# Shaping a nanobody against a PadR regulator

An arginine stands on a strand of our target, a positive charge in a site lined with tyrosines and acidic side chains. That target is a PadR family transcriptional regulator from Knoellia sinensis, and our binder is a nanobody.

Here is the target: MREDRQSQWLKGVLDLAVLAALSREESAYGYTLMASLGEFGFEGIKGGTIYPLLGRLEDEGLVKSEWVTGDAGPPRKYFWLTAAGRAELDAGRDGWRTFSQSMTTALEG

And here is the starting nanobody: QVQLVESGGGLVQVGGSLRLSCVVSGSISSKYLIGWYRQAPGKRREMVADIDADGIRYYAGSVKGRFTISRDNAKKTSYLQMNNVKPEDTGVYYCRLSSAGVYWGQGTQVTVSS

This is the structural model for those sequences.
């Protein structure tokens, strides 16, 4: 059995990728968020993965949400970053820079 | 590439009406969501209205019943009709397009005065 390397790496950083997507969208619901992640090159992320993650981020105070009803169809839940969420994104960006540089050094000698 | 240009902003009296337009240029899929967002001083940019490719419309509670979003696919244009405007509607209004990516216009100022 083989889970591809990119999928394993993504599991460790998906929350950071979601924060980055929300920063760019200002406010998103699951469909547009999955589309933004696909633009980053992270394809095949399903609603069954993304919505529990958003719930956890909201429980942690990093995002907020609001239900919006349409004139037809089901209601839609919009998410956006809190101040704490933006701070977490900034810290995560700095941490990734350090982590990726260390990894690059190790791989190149 | 894809560009969004808003127009129609300006000064409007309380209770008045204003119509905003967003013209999309460039090559995009015919299946896209387009919407309007606004940002008042000191506030986050918030969703006002969205309309999807099937024409289903979503509105923030603060504007429902007063604003109407529409789209003309042939002209690649979205409209936001703002009726019975209130001082709280003052802000910069941005058009957003979502498809394989997210694109923003530069915004148009709406100022509601008494």
């Amino acid at each position: 059995m083989r889970e591809d390397r990119q999928s394993q790496w993504l599991k460790g950083v998906l929350d950071l990728a979601v924060l980055a997507a929300l920063s760019r969208e200002e406010s998103a619901y699951g469909y547009t968020l999955m589309a933004s992640l696909g633009e980053f090159g992270f394809e095949g992320i399903k609603g069954g993965t993304i919505y529990p993650l958003l719930g956890r981020l909201e429980d942690e105070g990093l995002v907020k949400s609001e239900w919006v009803t349409g004139d037809a169809g089901p209601p839609r839940k919009y998410f956006w970053l809190t101040a704490a969420g933006r701070a977490e994104l900034d810290a995560g960006r700095d941490g990734w820079r350090t982590f990726s540089q260390s990894m690059t050094t190790a791989l190149e000698g | 590439q894809v560009q969004l240009v808003e127009s129609g902003g300006g000064l409007v009296q309380v209770g008045g009406s204003l119509r905003l337009s967003c013209v999309v240029s460039g090559s995009i899929s015919s299946k896209y969501l387009i919407g309007w967002y606004r940002q008042a001083p000191g506030k986050r940019r918030e969703m006002v209205a969205d309309i999807d490719a099937d024409g289903i419309r979503y509105y923030a509670g603060s504007v429902k019943g007063r604003f109407t979003i529409s789209r003309d696919n042939a002209k690649k244009t979205s409209y936001l009709q703002m009726n019975n405007v209130k001082p709280e509607d003052t802000g910069v209004y941005y058009c957003r397009l979502s498809s394989a990516g997210v694109y923003w216009g530069q915004g148009t100022q709406v100022t509601v005065s008494s």

Every structure we discuss is a computed model, and every effect on binding is an estimate that no experiment has tested. Each design mutates the current lead, the best nanobody so far. Mutated residues always belong to the binder, and the partners they touch belong to the target.

## R96K

We begin in CDR3, where Arg96 hydrogen-bonds to the target's backbone at Glu25 and Ser27. With lysine here, predicted binding is improved, and this becomes the current lead. Lys96 keeps those bonds, lies against Glu25 and forms a salt bridge with it. The slimmer side chain probably fits its charge into this spot more comfortably.

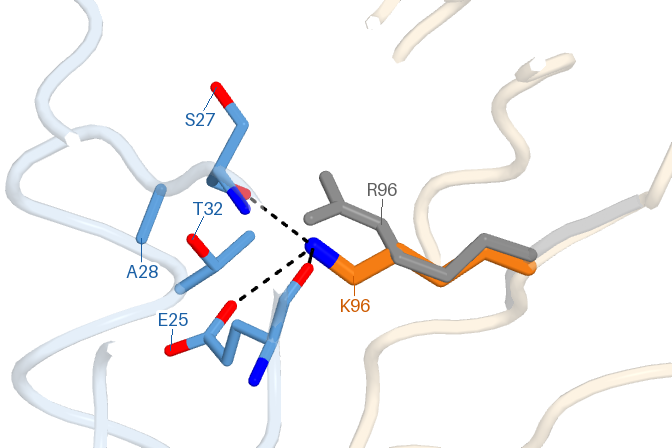
R96K, with the old side chain in gray, the new one in orange, and target residues including Glu25 and Ser27 in blue. The close-ups each come from a single predicted structure, whose polar contacts are dashed; a bond that most other predictions lack is treated as absent in the text.

## S98F

Further along CDR3, Ser98 rests against Thr32 on a target helix. Phenylalanine improves predicted binding, so we carry it forward. Its ring reaches Glu25 and Ala35 as well as Thr32, although the binder's Leu33 loses contact with Tyr29. Covering more of the helix surface is the likely benefit.

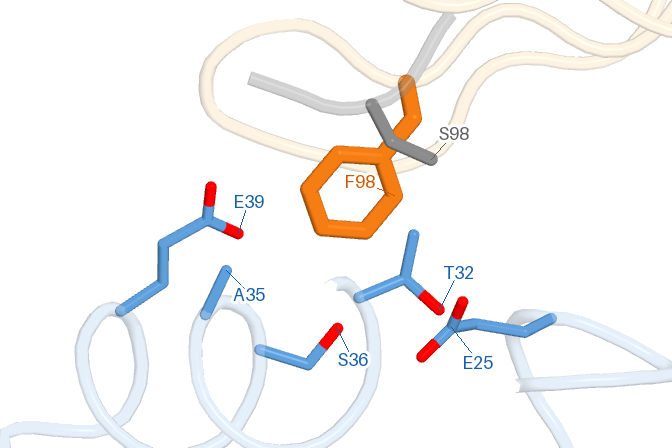
S98F beside target residues Glu25, Thr32 and Ala35.

## A100G

Ala100, also in CDR3, only grazes the target's Glu39. Remove its methyl group and predicted binding is essentially unchanged, so the lead stays. Glycine makes the same marginal contact, suggesting that the methyl contributes little.

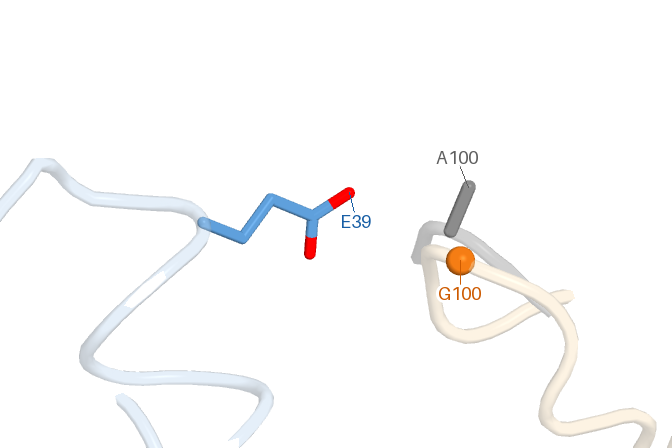
A100G near target Glu39.

## A53P

Now to CDR2, where Ala53 has no lasting contact with the target. Proline leaves predicted binding about the same and is not adopted here. Pro53 does meet Tyr31, and the binder's Leu33 regains Tyr29, but added contacts evidently need not bring a gain.

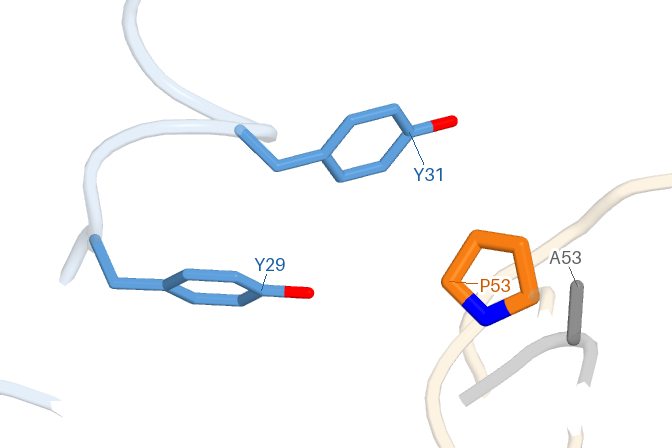
A53P with target residues Tyr29 and Tyr31.

## L33Y, A53P and V102L

This design combines that proline with mutations in CDR1 and CDR3. In the current lead, Leu33 touches Tyr31, Ala53 has no steady partner, and Val102 touches Glu25. Predicted binding is improved, and all three mutations go forward.

Tyr33 now lies against Tyr29 and Thr32, Pro53 takes up Tyr31, and Leu102 spans Arg24 and Glu25. The larger side chains plausibly fill out the interface, though this comparison cannot divide the credit.

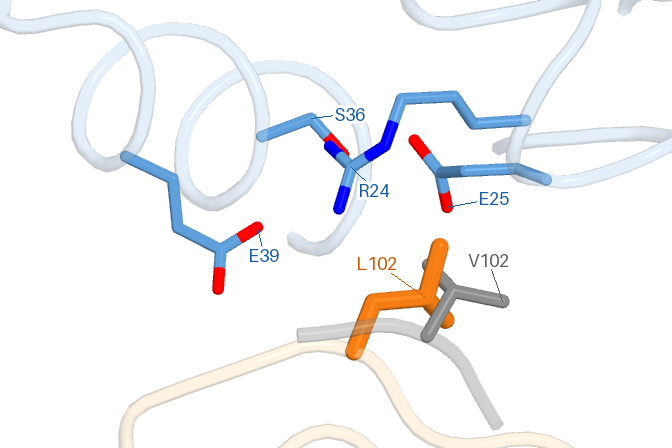
V102L with target residues Arg24, Glu25, Ser36 and Glu39.

## D50Q

In the current lead, Asp50 of CDR2 forms a salt bridge with the target's Arg76, our opening arginine, and a hydrogen bond with Tyr78. Glutamine greatly reduces predicted binding. It still bonds to Tyr78, but the salt bridge is gone, and new contacts elsewhere do not compensate. Arg76 appears to need a negative partner here.

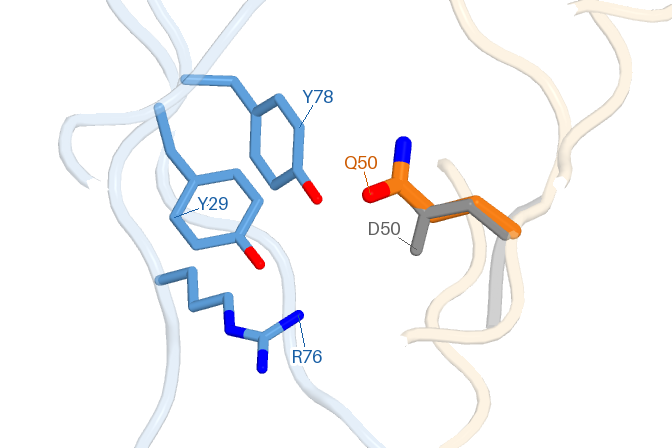
D50Q facing target residues Tyr29, Arg76 and Tyr78.

## G101K

Back in CDR3, Gly101 is just within reach of the target's Glu39. What does a lysine do? Predicted binding is effectively unchanged, and we keep glycine. Lys101 leans on Glu39 without forming a salt bridge, so putting opposite charges near each other does not guarantee a useful pair.

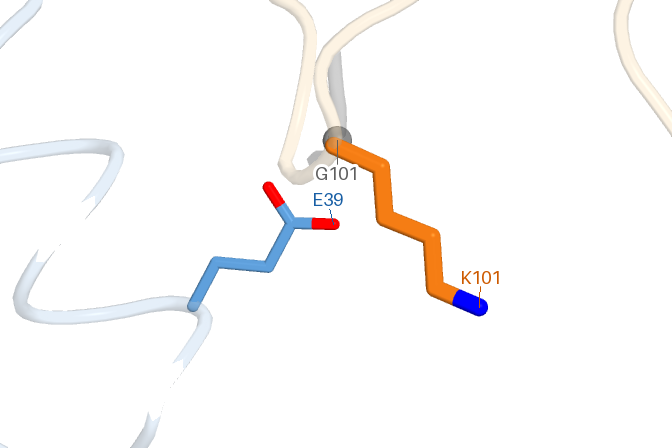
G101K next to target Glu39.

## Y58F, K96R and F98V

Tyr58 of CDR2 lies across Val68, Thr69, Gly70 and Arg76 and hydrogen-bonds to the backbone of Pro74. Lys96 holds Glu25 and Ser27, while Phe98 covers Glu25, Thr32, Ala35 and Ser36. With all three mutated, predicted binding is sharply reduced.

Phe58, lacking the hydroxyl, loses the Pro74 bond and also leaves Val68. Arg96 keeps the salt bridge but gives up the Glu25 backbone, and Val98 reaches only Thr32. The binder's Tyr37 lets go of Glu26 and Ser27 too. Any of these losses could contribute.

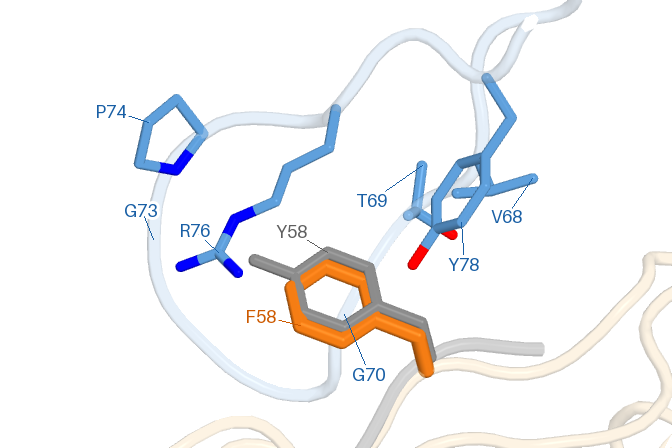
Y58F among target residues Val68, Thr69, Gly70, Pro74 and Arg76.

## Y33A, G101P and L102V

Here we start from Tyr33 against Tyr29 and Thr32, Gly101 brushing Glu39, and Leu102 against Arg24 and Glu25. The combination brings a large reduction in predicted binding. Ala33 scarcely reaches Tyr29 and Val102 loses Arg24, while Pro101 settles against Glu39. Trimming two contact side chains is a plausible cause, though proline may also constrain the loop.

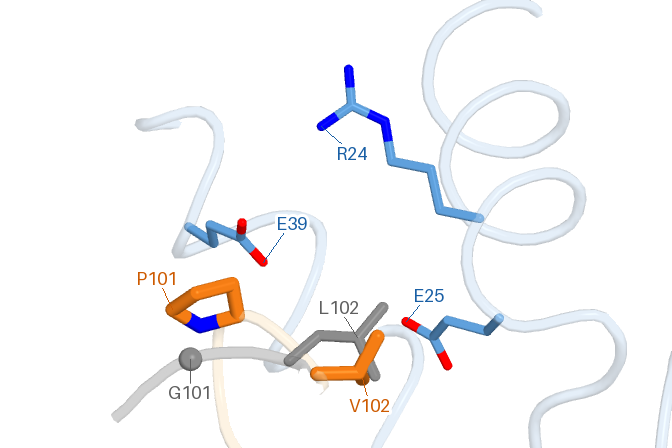
L102V and G101P with target residues Arg24, Glu25 and Glu39.

## Y58R

We return to Tyr58, with its contacts from Val68 to Gly70 and with Pro74 and Arg76. Predicted binding is reduced when it becomes arginine. Notice that all those contacts survive. But a positive charge now sits close to the target's Arg76, and repulsion, perhaps along with the missing ring, is the likely cost.

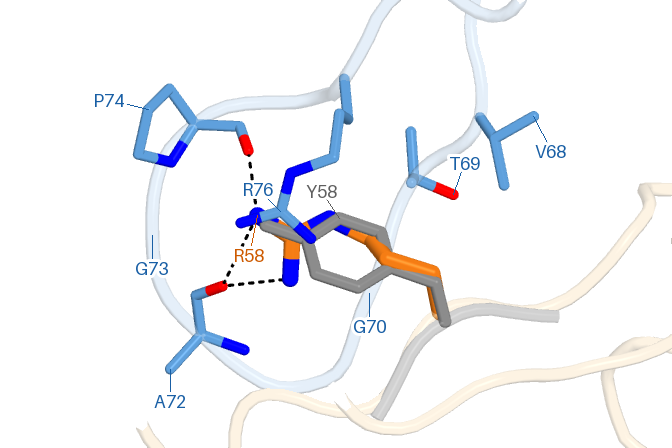
Y58R alongside target residues Val68, Thr69, Pro74 and Arg76.

## F98E, G101P and L102V

These mutations all fall in CDR3, where Phe98 covers Glu25 and the helix around Thr32, Gly101 skims Glu39, and Leu102 meets Arg24 and Glu25. Together they strongly reduce predicted binding.

Glu98 still touches Thr32 and Ala35 and hydrogen-bonds to Ser36, but it brings a negative charge near Glu25. Pro101 and Val102 make only glancing contacts. Repulsion and looser packing may both be at work.

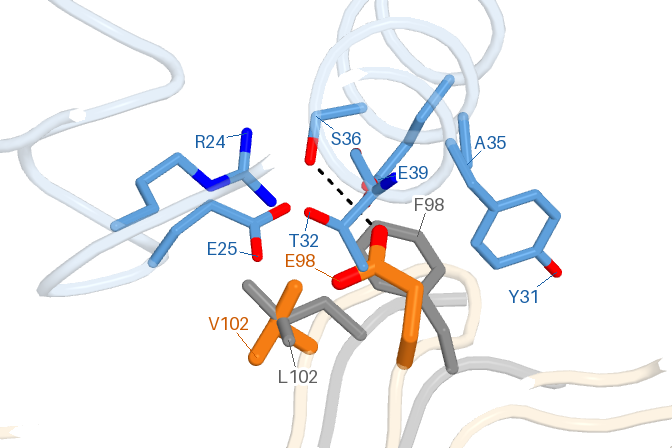
F98E and L102V with target residues including Arg24, Glu25, Thr32 and Ser36.

## K96R, F98E and L102V

Lys96, Phe98 and Leu102 share a partner, the target's Glu25, and also reach Ser27, the Thr32 helix and Arg24, respectively. Predicted binding is greatly reduced when all three change. The model finds no reliable arrangement for the complex, so we have no new contacts to read. Disrupting the surroundings of Glu25 is only a possible explanation.

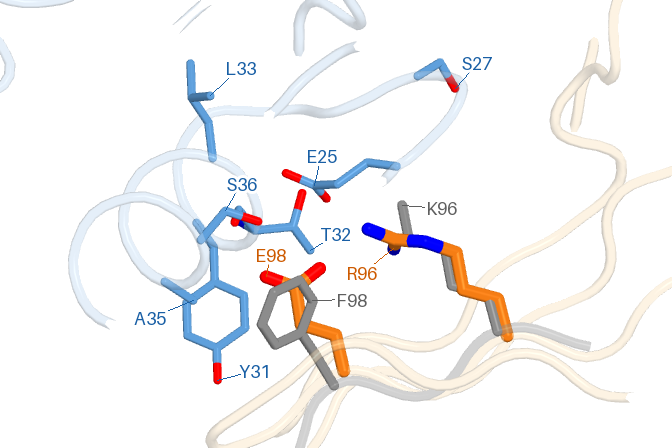
F98E and K96R laid onto the current lead's pose, near target residues Glu25, Ser27 and Thr32.

## Y33D

Consider Tyr33 alone, resting against the target's Tyr29 and Thr32. With aspartate in its place, predicted binding is severely reduced. Asp33 finds no stable partner and the nanobody shifts, losing the hydrogen bonds from its Tyr37 to Ser27 and from its Asp50 to Tyr78. A bulky, uncharged side chain here probably helps seat the whole binder.

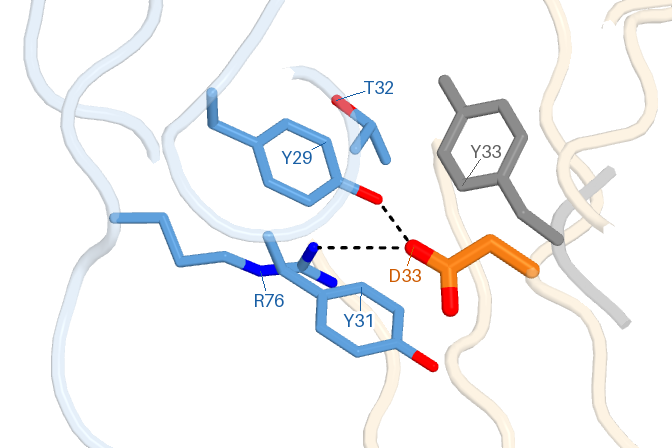
Y33D with target residues Tyr29, Tyr31, Thr32 and Arg76.

## D50L, P53A and G101F

Asp50 pairs with Arg76 and Tyr78, Pro53 touches Tyr31, and Gly101 sits at the fringe by Glu39. For this design, predicted binding is far weaker. Its placement is too uncertain for us to describe contacts. Losing the charge at position 50 would agree with D50Q, but the other mutations may share the blame.

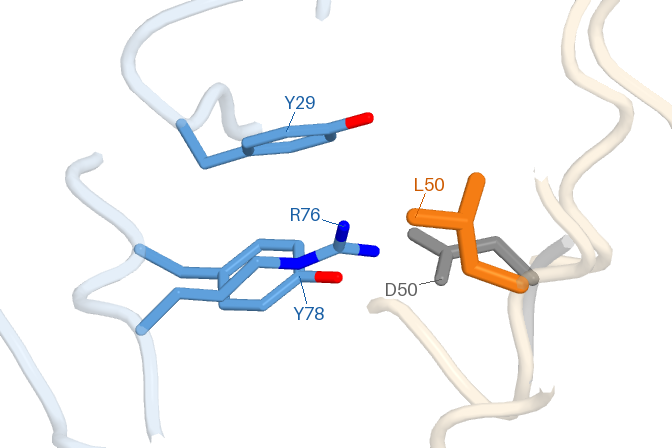
D50L laid onto the current lead's pose, with target residues Tyr29, Arg76 and Tyr78.

## L102V

Leu102 spans the target's Arg24 and Glu25, and this time valine is the only change. It reduces predicted binding. Val102 keeps Glu25 but falls short of Arg24. We can now credit leucine in its own right, most likely for its longer reach.

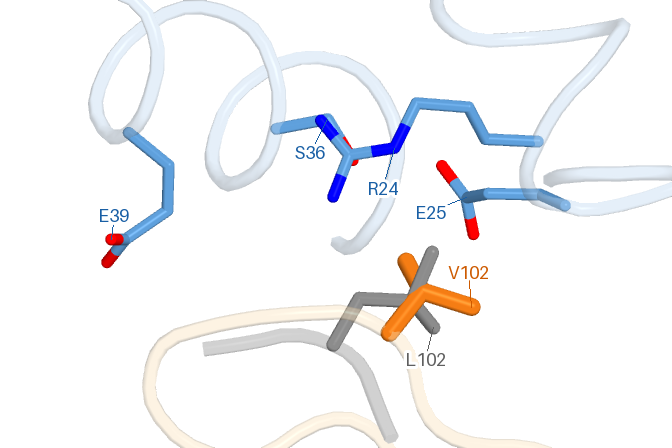
L102V beside target residues Arg24 and Glu25.

## Y59N

Tyr59 in CDR2 has only faint contact with Val68 and Thr69. Predicted binding is about unchanged with asparagine, and the lead stands. Asn59 is just as peripheral, which suggests that the interface makes little use of this ring.

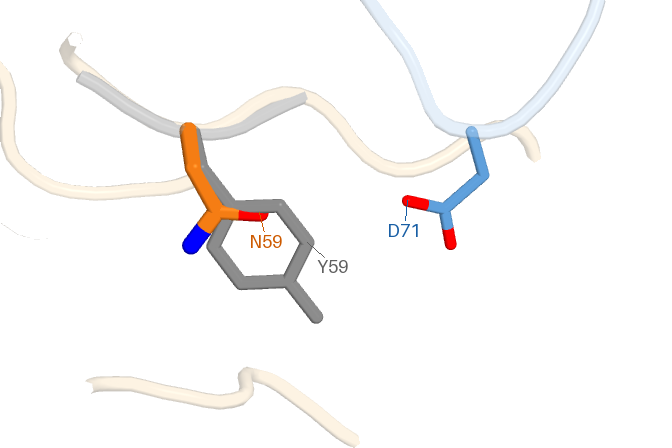
Y59N with target Asp71.

## D52E

Asp52 in CDR2 also forms a salt bridge with the target's Arg76. Lengthen it to glutamate and predicted binding is reduced. Yet Glu52 keeps the bridge and adds close contact with Tyr29 and Arg76, while the binder's Phe98 slips off Glu25, as it also does in neutral designs. The contacts do not explain this result; the longer chain may simply be harder to hold in place.

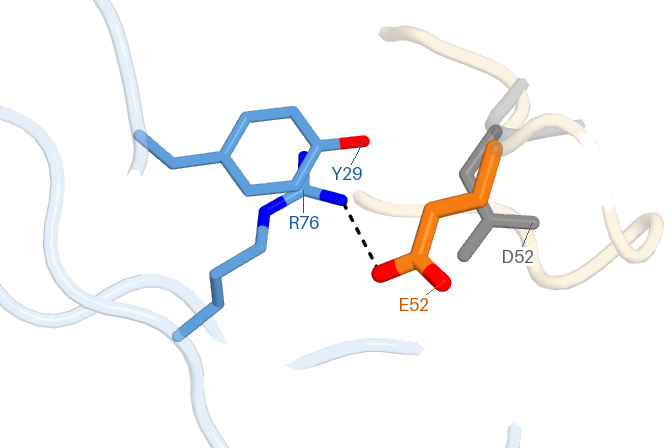
D52E with target residues Tyr29 and Arg76.

## R96K, S98F, L33Y, A53P and V102L together

The best design carries these five mutations, and its predicted binding is greatly improved over the start, with a confidently modeled interface.

Its sequence is: QVQLVESGGGLVQVGGSLRLSCVVSGSISSKYYIGWYRQAPGKRREMVADIDPDGIRYYAGSVKGRFTISRDNAKKTSYLQMNNVKPEDTGVYYCKLFSAGLYWGQGTQVTVSS

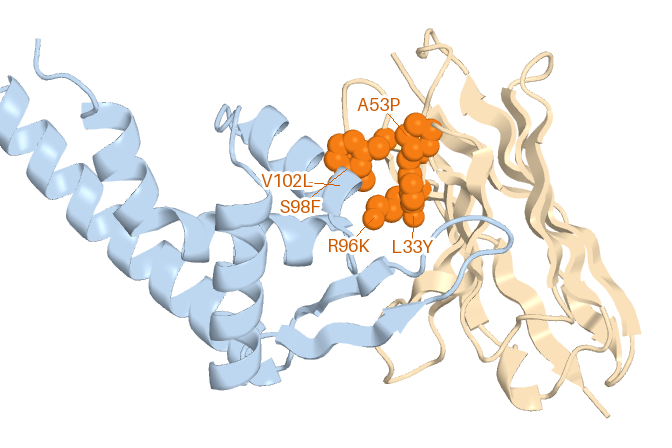
The whole final complex, with the target in pale blue, the binder in pale orange and the mutated side chains as orange spheres.

So what does this target want? Around its Arg76, the predictions favor short acidic side chains at binder positions 50 and 52, with tyrosine at 58. Around its Glu25 and the neighboring helix, they favor lysine at 96, phenylalanine at 98, leucine at 102 and a large uncharged residue such as tyrosine at 33. The binder's Tyr37, Arg44, Arg45, Met47, Arg57, Lys64 and Trp104 also make contacts, but no mutation tests them.

Positions 53, 59, 100 and 101 tolerate the single mutations we have seen. What the predictions disfavor is neutralizing Asp50, lengthening Asp52, shrinking the side chains at 33 and 102, or placing a positive charge beside the target's Arg76. Small or acidic residues at 98 also look best avoided, though the evidence against valine and glutamate comes only from combined mutations.